A leucine on a loop of the target, a bacterial DUF985 domain-containing protein, stands out at this binding site, lying against one helix of a 94-residue minibinder. All structures and outcomes here are computed rather than measured, so real binding may differ.

Target sequence: MTKLGLGLSGDLGAQEIVRMLDLQPHPEGGWYRQTFQDAPGPDGRAASTCIYYLLEAEQMSAWHRVDAVETWHYYAGAPISLTLSPPDGKGASAYVLGPDLRAGCRPQVIVPTLWWQTAVSLGAWTLVGCTVAPGFRFEGFEMAPPDWTPSTG

Starting binder: MKKKKIKKEFKEAVKLYFEFVKLFKKLSKKAKKKGKKKDLRKAKKMYNIADLLYDIFKENAGSGDPNAISQFKAIKKILKKYIKLLLKIYKENR

Modelled complex:
Amino acid sequence: MTKLGLGLSGDLGAQEIVRMLDLQPHPEGGWYRQTFQDAPGPDGRAASTCIYYLLEAEQMSAWHRVDAVETWHYYAGAPISLTLSPPDGKGASAYVLGPDLRAGCRPQVIVPTLWWQTAVSLGAWTLVGCTVAPGFRFEGFEMAPPDWTPSTG
Amino acid sequence: MKKKKIKKEFKEAVKLYFEFVKLFKKLSKKAKKKGKKKDLRKAKKMYNIADLLYDIFKENAGSGDPNAISQFKAIKKILKKYIKLLLKIYKENR
């Protein structure tokens, strides 16, 4: 296992990280690379998948959902705001993913199956890991319409 | 002491929010007049998430959310960032 923490200091620029981790554009926005795909279970779906995900200052993880549980793990950079909405789009909750425990940030956030999610970095860039279990598949990935936003009220 | 810090963070967030909304309206009107559809879409996305987060964090603070300080700091950072991005768009369109 590489020592990611030593190579992901605040001195790195976002494009250096994209090159070093061999990241590519994600349909939701930002940069990613799948680092692990578990063996298929009896139903043929991978038991889990993992990615690196990088979001830059001017990017957004657009509203989307997946048909499995997704966990966000903070790795480096600025904190990131993650906003969730139930499958019916009524209401929203927001979380700050980051290392400042005393301020109420947490380095891990769980996104329930089929909940809508969106994210923006609070600085120049944020690097996270995302695990999906059962594993990610495009058949279970859905982008919200471009103007879609949850009702808050 | 924590309650006083929350009130300070909220007041600062409110000030930034209304400055952002005012700038957003001014820039969107100018961009629409110049046919800058890509800039309009980018500005609208920033507005939608900032407006949503502002409402969520305001409601959370009113209900005693223990994360209120980090939430107000987060929305302030987002608003400062978005104000800079909007001003950049405005300067490039001048």
């Amino acid at each position: 296992m590489t020592k990611l923490g030593l190579g992901l200091s605040g001195d790195l620029g976002a494009q250096e990280i994209v090159r070093m981790l061999d990241l590519q554009p994600h349909p939701e926005g930002g940069w990613y690379r799948q680092t692990f795909q578990d063996a298929p279970g009896p139903d043929g779906r991978a038991a889990s998948t993992c990615i690196y995900y990088l979001l830059e200052a001017e990017q957004m993880s657009a509203w989307h959902r997946v048909d499995a549980v997704e966990t966000w793990h903070y790795y480096a950079g600025a904190p990131i705001s993650l906003t969730l909405s139930p499958p019916d789009g009524k209401g929203a909750s927001a979380y700050v993913l980051g290392p400042d425990l005393r301020a109420g940030c947490r380095p891990q956030v769980i996104v329930p199956t089929l909940w809508w999610q969106t994210a923006v970095s609070l600085g120049a860039w944020t690097l996270v890991g995302c695990t999906v279990a059962p594993g990610f598949r495009f058949e279970g990935f859905e982008m919200a319409p471009p103007d879609w936003t949850p009702s808050t009220g | 002491m924590k309650k006083k810090k929350i009130k300070k963070e909220f007041k600062e967030a409110v000030k930034l929010y209304f400055e952002f909304v005012k700038l957003f309206k001014k820039l969107s009107k100018k961009a629409k007049k110049k046919g800058k559809k890509k800039d309009l879409r980018k500005a609208k996305k920033m507005y939608n998430i900032a407006d949503l987060l502002y409402d969520i964090f305001k409601e959370n603070a009113g209900s005693g959310d223990p994360n209120a300080i980090s939430q107000f700091k987060a929305i302030k950072k987002i608003l400062k960032k978005y104000i800079k991005l909007l001003l950049k768009i405005y300067k490039e369109n001048r």

The binder's helix 3 covers that leucine, target Leu122, and nearby Val120, while helix 2 meets target Met60, Trp63, Ala92 and Ala94. Each round makes substitutions in the incumbent, the best binder so far, and is judged against it.

What does Gln71Arg + Ile78Leu do?

Prediction: Modelled affinity decreases sharply. On helix 3, Arg71 loses glutamine's faint contact with target Ala94, while Leu78 still meets target Val120 and Leu122. The binder shifts, giving up contacts with target Trp63 and Gly104.

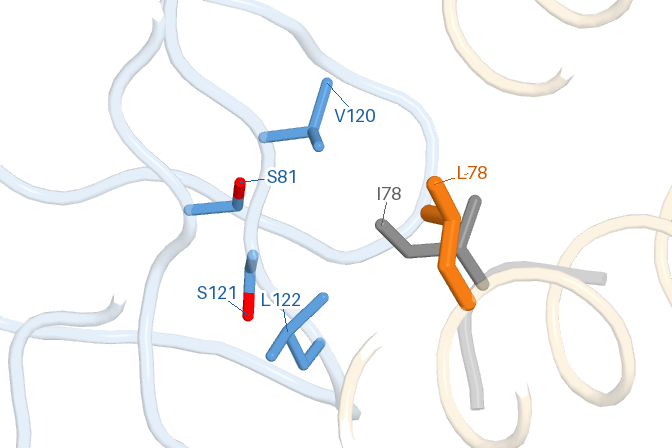
Ile78Leu, with the old side chain gray, the new one orange, and target residues including Val120 and Leu122 blue. Dashes in these pictures mark polar contacts in a single prediction; only those that persist from model to model count as bonds in the text.

How does Ala74Leu + Ile78His fare?

Prediction: This is a far poorer predicted binder, with no reliable placement on the target. Both original residues touch target Leu122, where added bulk or polarity may fit badly.

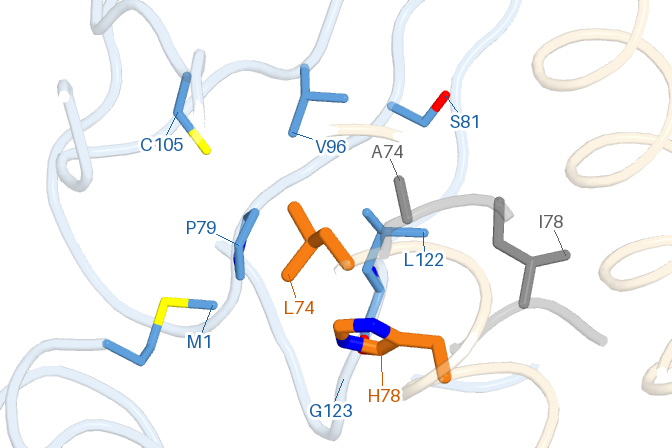
Ala74Leu + Ile78His near target Val96 and Leu122.

What about Ile56Leu + Ile78Phe?

Prediction: Expected affinity decreases greatly, and the binding arrangement becomes uncertain. Ile56 on helix 2 originally meets target Ala92 and Ala94, and Ile78 covers target Val120 and Leu122. Both replacements are hydrophobic, suggesting that shape matters too.

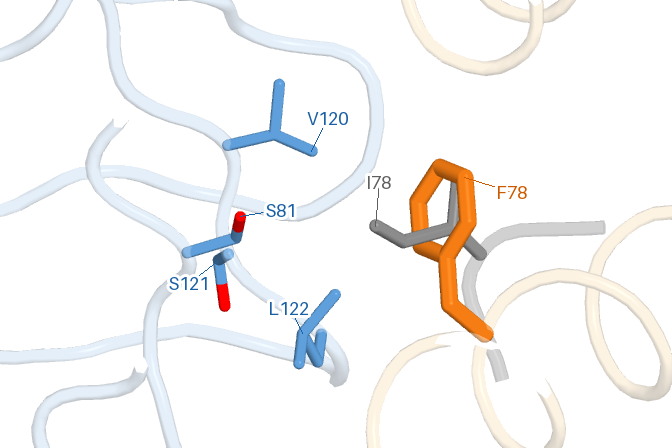
Ile78Phe beside target Val120 and Leu122.

What follows from Ile56Asn + Ser70Tyr?

Prediction: Computed affinity decreases steeply. Asn56 trades nonpolar contacts for a hydrogen bond to the backbone of target Ala92. Tyr70 loses serine's hydrogen bond to target Ala103 and rests on Gly104. Neighboring contacts with target Ala94, Val120 and Ala57 also disappear, perhaps outweighing the new bond.

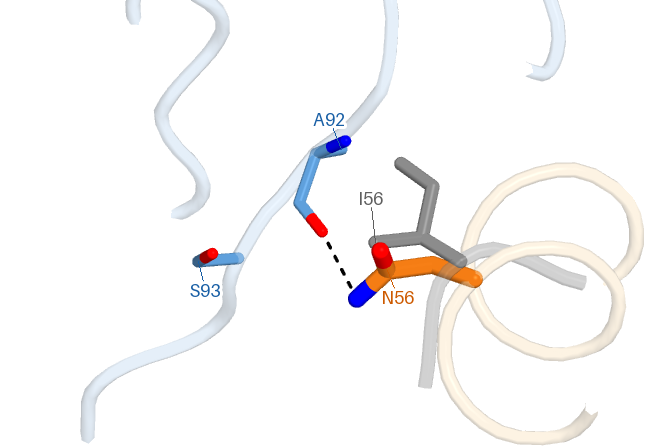
Ile56Asn by target Ala92 and Ser93, with the old binder overlaid on the new arrangement.

How does Lys45Trp + Ala74Val compare?

Prediction: It makes a poorer predicted binder. Lys45 only grazes target Met60, whereas tryptophan spreads across Met60, Thr118 and Val120. However, Val74 loses alanine's contact with target Leu122 and the binder sits differently, so the local gain may cost overall fit.

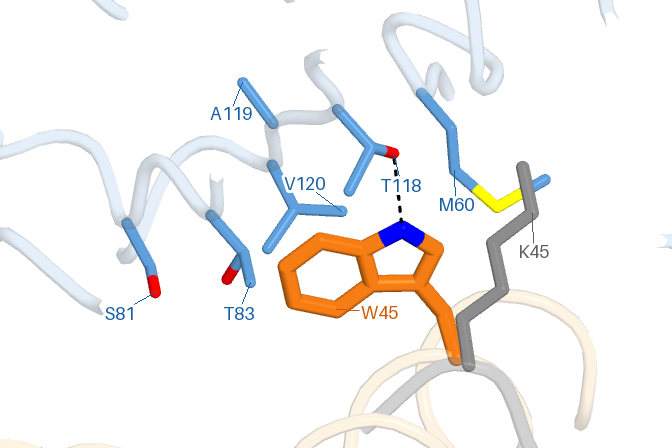
Lys45Trp by target Met60, Thr118 and Val120, with the old binder overlaid on the new arrangement.

What happens with Ala74Ser + Lys81Val?

Prediction: Modelled affinity decreases greatly, leaving no dependable complex. Lys81 on helix 3 hydrogen-bonds to the backbone of target Ala57 and Ser121, which valine's side chain cannot do. Serine also adds polarity at a position facing target Leu122.

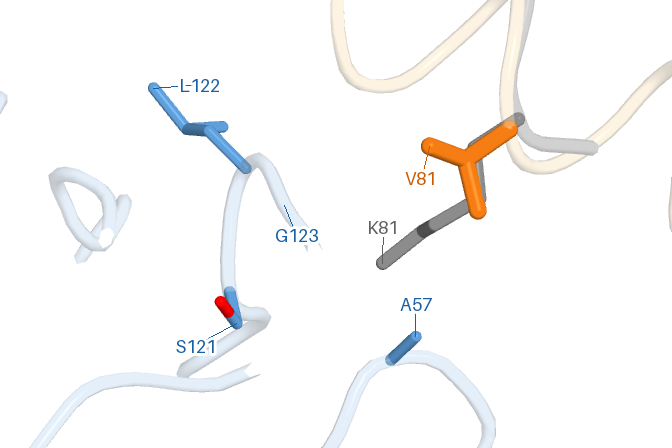
Lys81Val overlaid on the earlier complex, near target Ala57 and Ser121.

And Asp55Asn + Ala74Pro?

Prediction: The result is a much poorer predicted binder whose position is unresolved. Asp55 has no consistent target partner, while Ala74 touches target Leu122. Proline may distort helix 3, though its effect is not isolated.

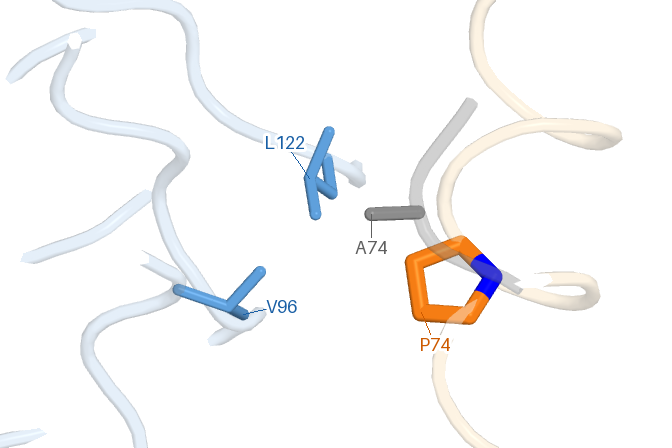
Ala74Pro near target Val96 and Leu122.

What does Asn48Met + Ser70Ile do?

Prediction: Modelled affinity increases, and this design becomes the incumbent. Asn48 on helix 2 has no lasting contact, but methionine reaches target Asp147 and Thr149. Ile70 gives up serine's hydrogen bond and nestles against target Ala103 and Cys105, while binder Asn67 leaves target Gly104. Extra buried surface from either substitution could explain the gain.

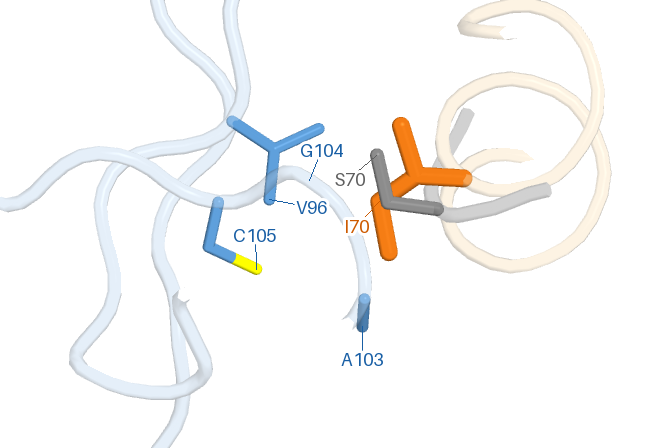
Ser70Ile among target Val96, Ala103, Gly104 and Cys105.

How does Gln71Asn + Lys81Ile fare?

Prediction: Expected affinity decreases sharply, and the binder cannot be placed reliably. Gln71 has no persistent contact in this incumbent, so suspicion falls on losing the bonds from Lys81 to target Ala57 and Ser121.

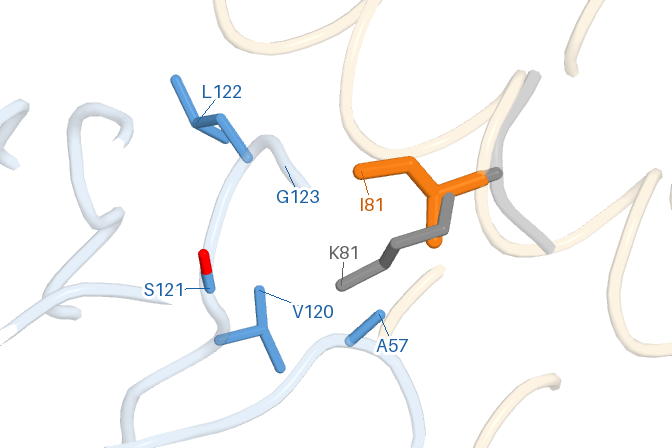
Lys81Ile overlaid on the earlier complex, near target Ala57, Ser121 and Gly123.

What about Lys45Ile + Ile70Trp?

Prediction: A far poorer predicted binder results, with no convincing fit. In the incumbent, Lys45 lies against target Met60 and Ile70 against target Ala103 and Cys105. Tryptophan may be too large for that loop, consistent with the earlier tyrosine round.

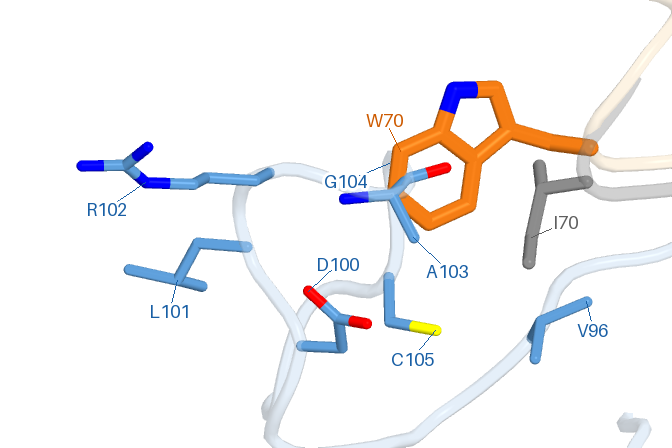
Ile70Trp overlaid on the earlier complex, by target Val96, Ala103 and Cys105.

What comes of Lys44Tyr + Ile56Arg?

Prediction: Computed affinity decreases greatly, and the interface is uncertain. The pair removes the salt bridge from Lys44 to target Asp147 and puts a charge where Ile56 meets target Ala92. Either could be costly.

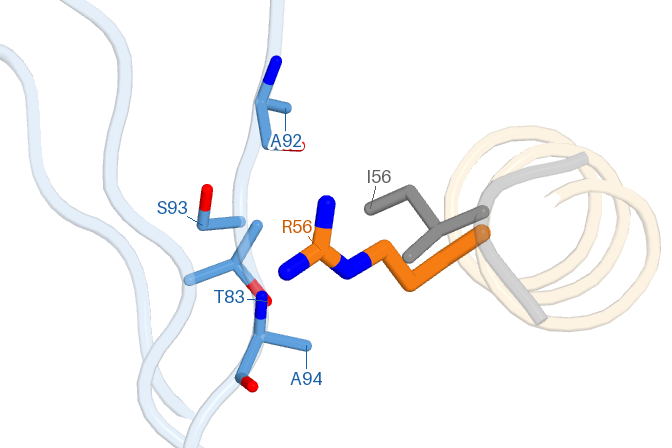
Ile56Arg overlaid on the earlier complex, near target Ala92 and Ala94.

And Leu53Pro + Ile56Leu?

Prediction: This variant is a much poorer predicted binder and finds no clear seat. Leu53 only brushes target Ser81, Thr83 and Ala94, but proline could disrupt helix 2. Leucine at 56 may also alter the fit against target Ala92.

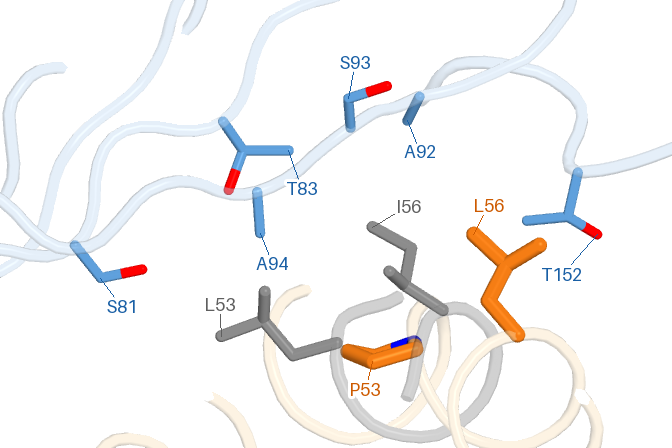
Leu53Pro + Ile56Leu overlaid on the earlier complex, near target Ser81, Thr83, Ala92 and Ala94.

What happens with Lys45Arg + Leu85Ile?

Prediction: The pair gives a better predicted binder and is carried forward. Arg45 keeps the contact with target Met60, and Ile85 on helix 3 keeps that with target Glu58. The salt bridge to Glu58 passes from binder Lys88 to Lys42, which also rests against it. That exchange may help, since the substituted residues' own contacts do not explain the gain.

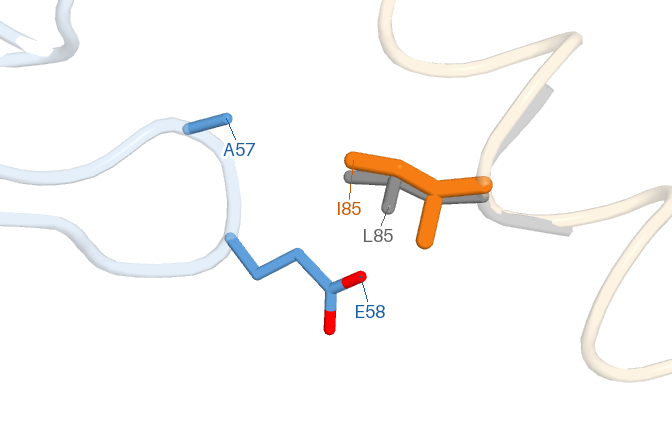
Leu85Ile beside target Ala57 and Glu58.

How does Gln71Phe + Lys81Arg compare?

Prediction: Modelled affinity decreases steeply. In this incumbent Gln71 hydrogen-bonds to the backbone of target Ala94, whereas phenylalanine leans on Ala94 and Val96. Arg81 swaps lysine's backbone bonds for a salt bridge to target Glu58. Binder Lys42 loses that glutamate, and binder Lys77 leaves target Leu122. Keeping the charge at 81 apparently does not preserve the bonding geometry.

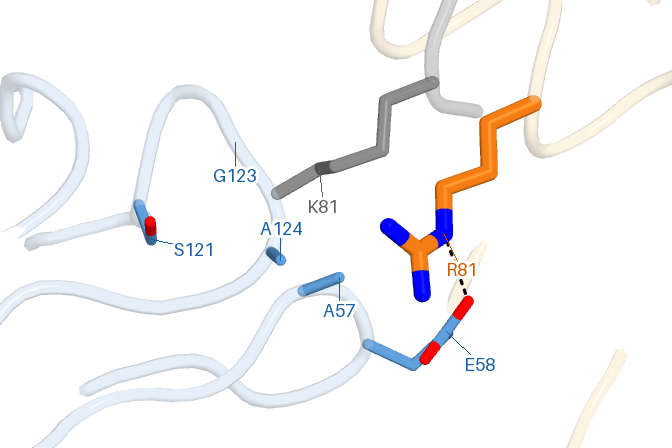
Lys81Arg near target Ala57, Glu58 and Ser121.

What does Asn67Ile + Lys77Glu do?

Prediction: Expected affinity decreases. Binder loop position 67 goes from no regular contact to skimming target Gly104, and Glu77 touches target Leu122 as lysine does. The contacts leave the decrease unexplained, though charge reversal may contribute.

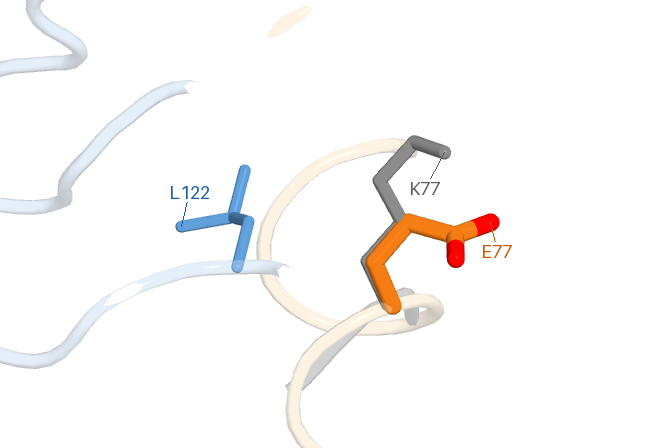
Lys77Glu beside target Leu122.

What about Asn67Ile + Tyr82Gln?

Prediction: It is a far poorer predicted binder. Ile67 again skims target Gly104, and Gln82 loses tyrosine's light contact with target Met60 and Val120. Binder Met46 now engages those two, but helix 3 sheds contacts with target Cys105, Leu122 and Ala57. Tyr82 may therefore help position the helices.

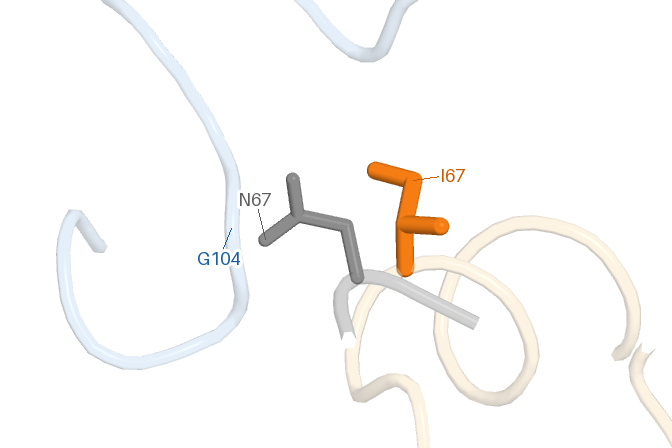
Asn67Ile beside target Gly104.

How does Lys42Arg + Met46Ile fare?

Prediction: Computed affinity is essentially unchanged, so the incumbent stays. On helix 2, Arg42 retains the salt bridge to target Glu58 with less close packing, and Ile46 grazes target Met60 as methionine does.

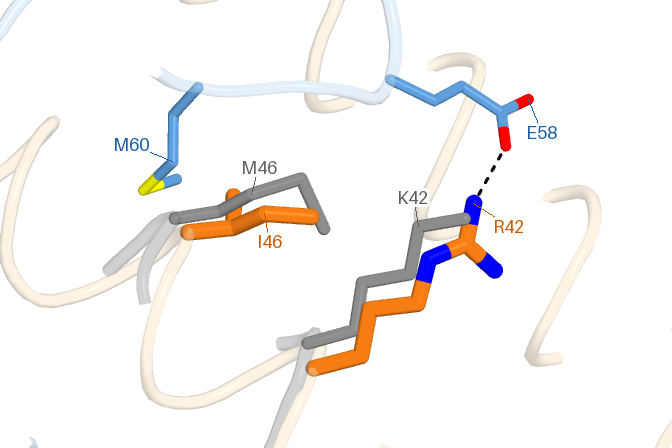
Lys42Arg + Met46Ile near target Glu58 and Met60.

The best predicted binder overall carries Lys45Arg + Asn48Met + Ser70Ile + Leu85Ile, and its interface is modelled with confidence.

Final binder: MKKKKIKKEFKEAVKLYFEFVKLFKKLSKKAKKKGKKKDLRKAKRMYMIADLLYDIFKENAGSGDPNAIIQFKAIKKILKKYIKILLKIYKENR

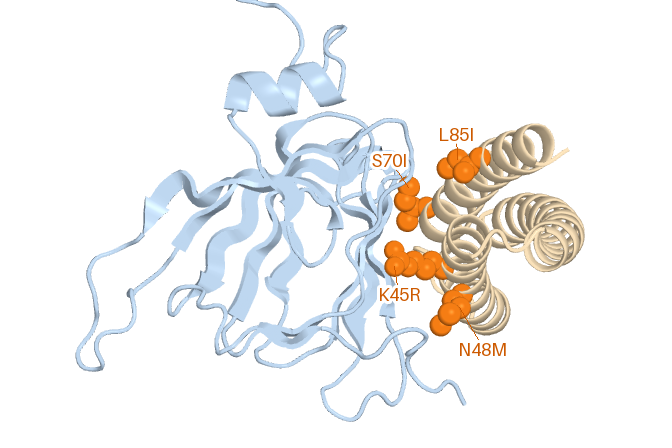
The final complex, with the target pale blue, the binder pale orange and the substituted side chains as orange spheres.

What does this target want from a binder?

The predictions favor closely fitted nonpolar side chains. On helix 3, Ile70 meets target Val96, Ala103 and Cys105, while small Ala74, Lys77 and Ile78 gather around target Leu122. On helix 2, Arg45 and Ile49 cover target Met60, Met48 reaches target Asp147, Leu52 meets target Trp63 and Pro150, and Ile56 and Phe57 cover target Ala92 and Ala94.

They also favor specific polar anchors: Lys81 for the backbone of target Ala57 and Ser121, Gln71 for that of target Ala94, and a positive residue at 42 for target Glu58.

Because the substitutions come in pairs, individual preferences remain inferences. With that caution, the predictions argue against helix prolines, aromatic bulk at binder positions 70 and 78, polar residues at 56, and replacing Ala74, Ile78 or Lys81, even with a close chemical relative.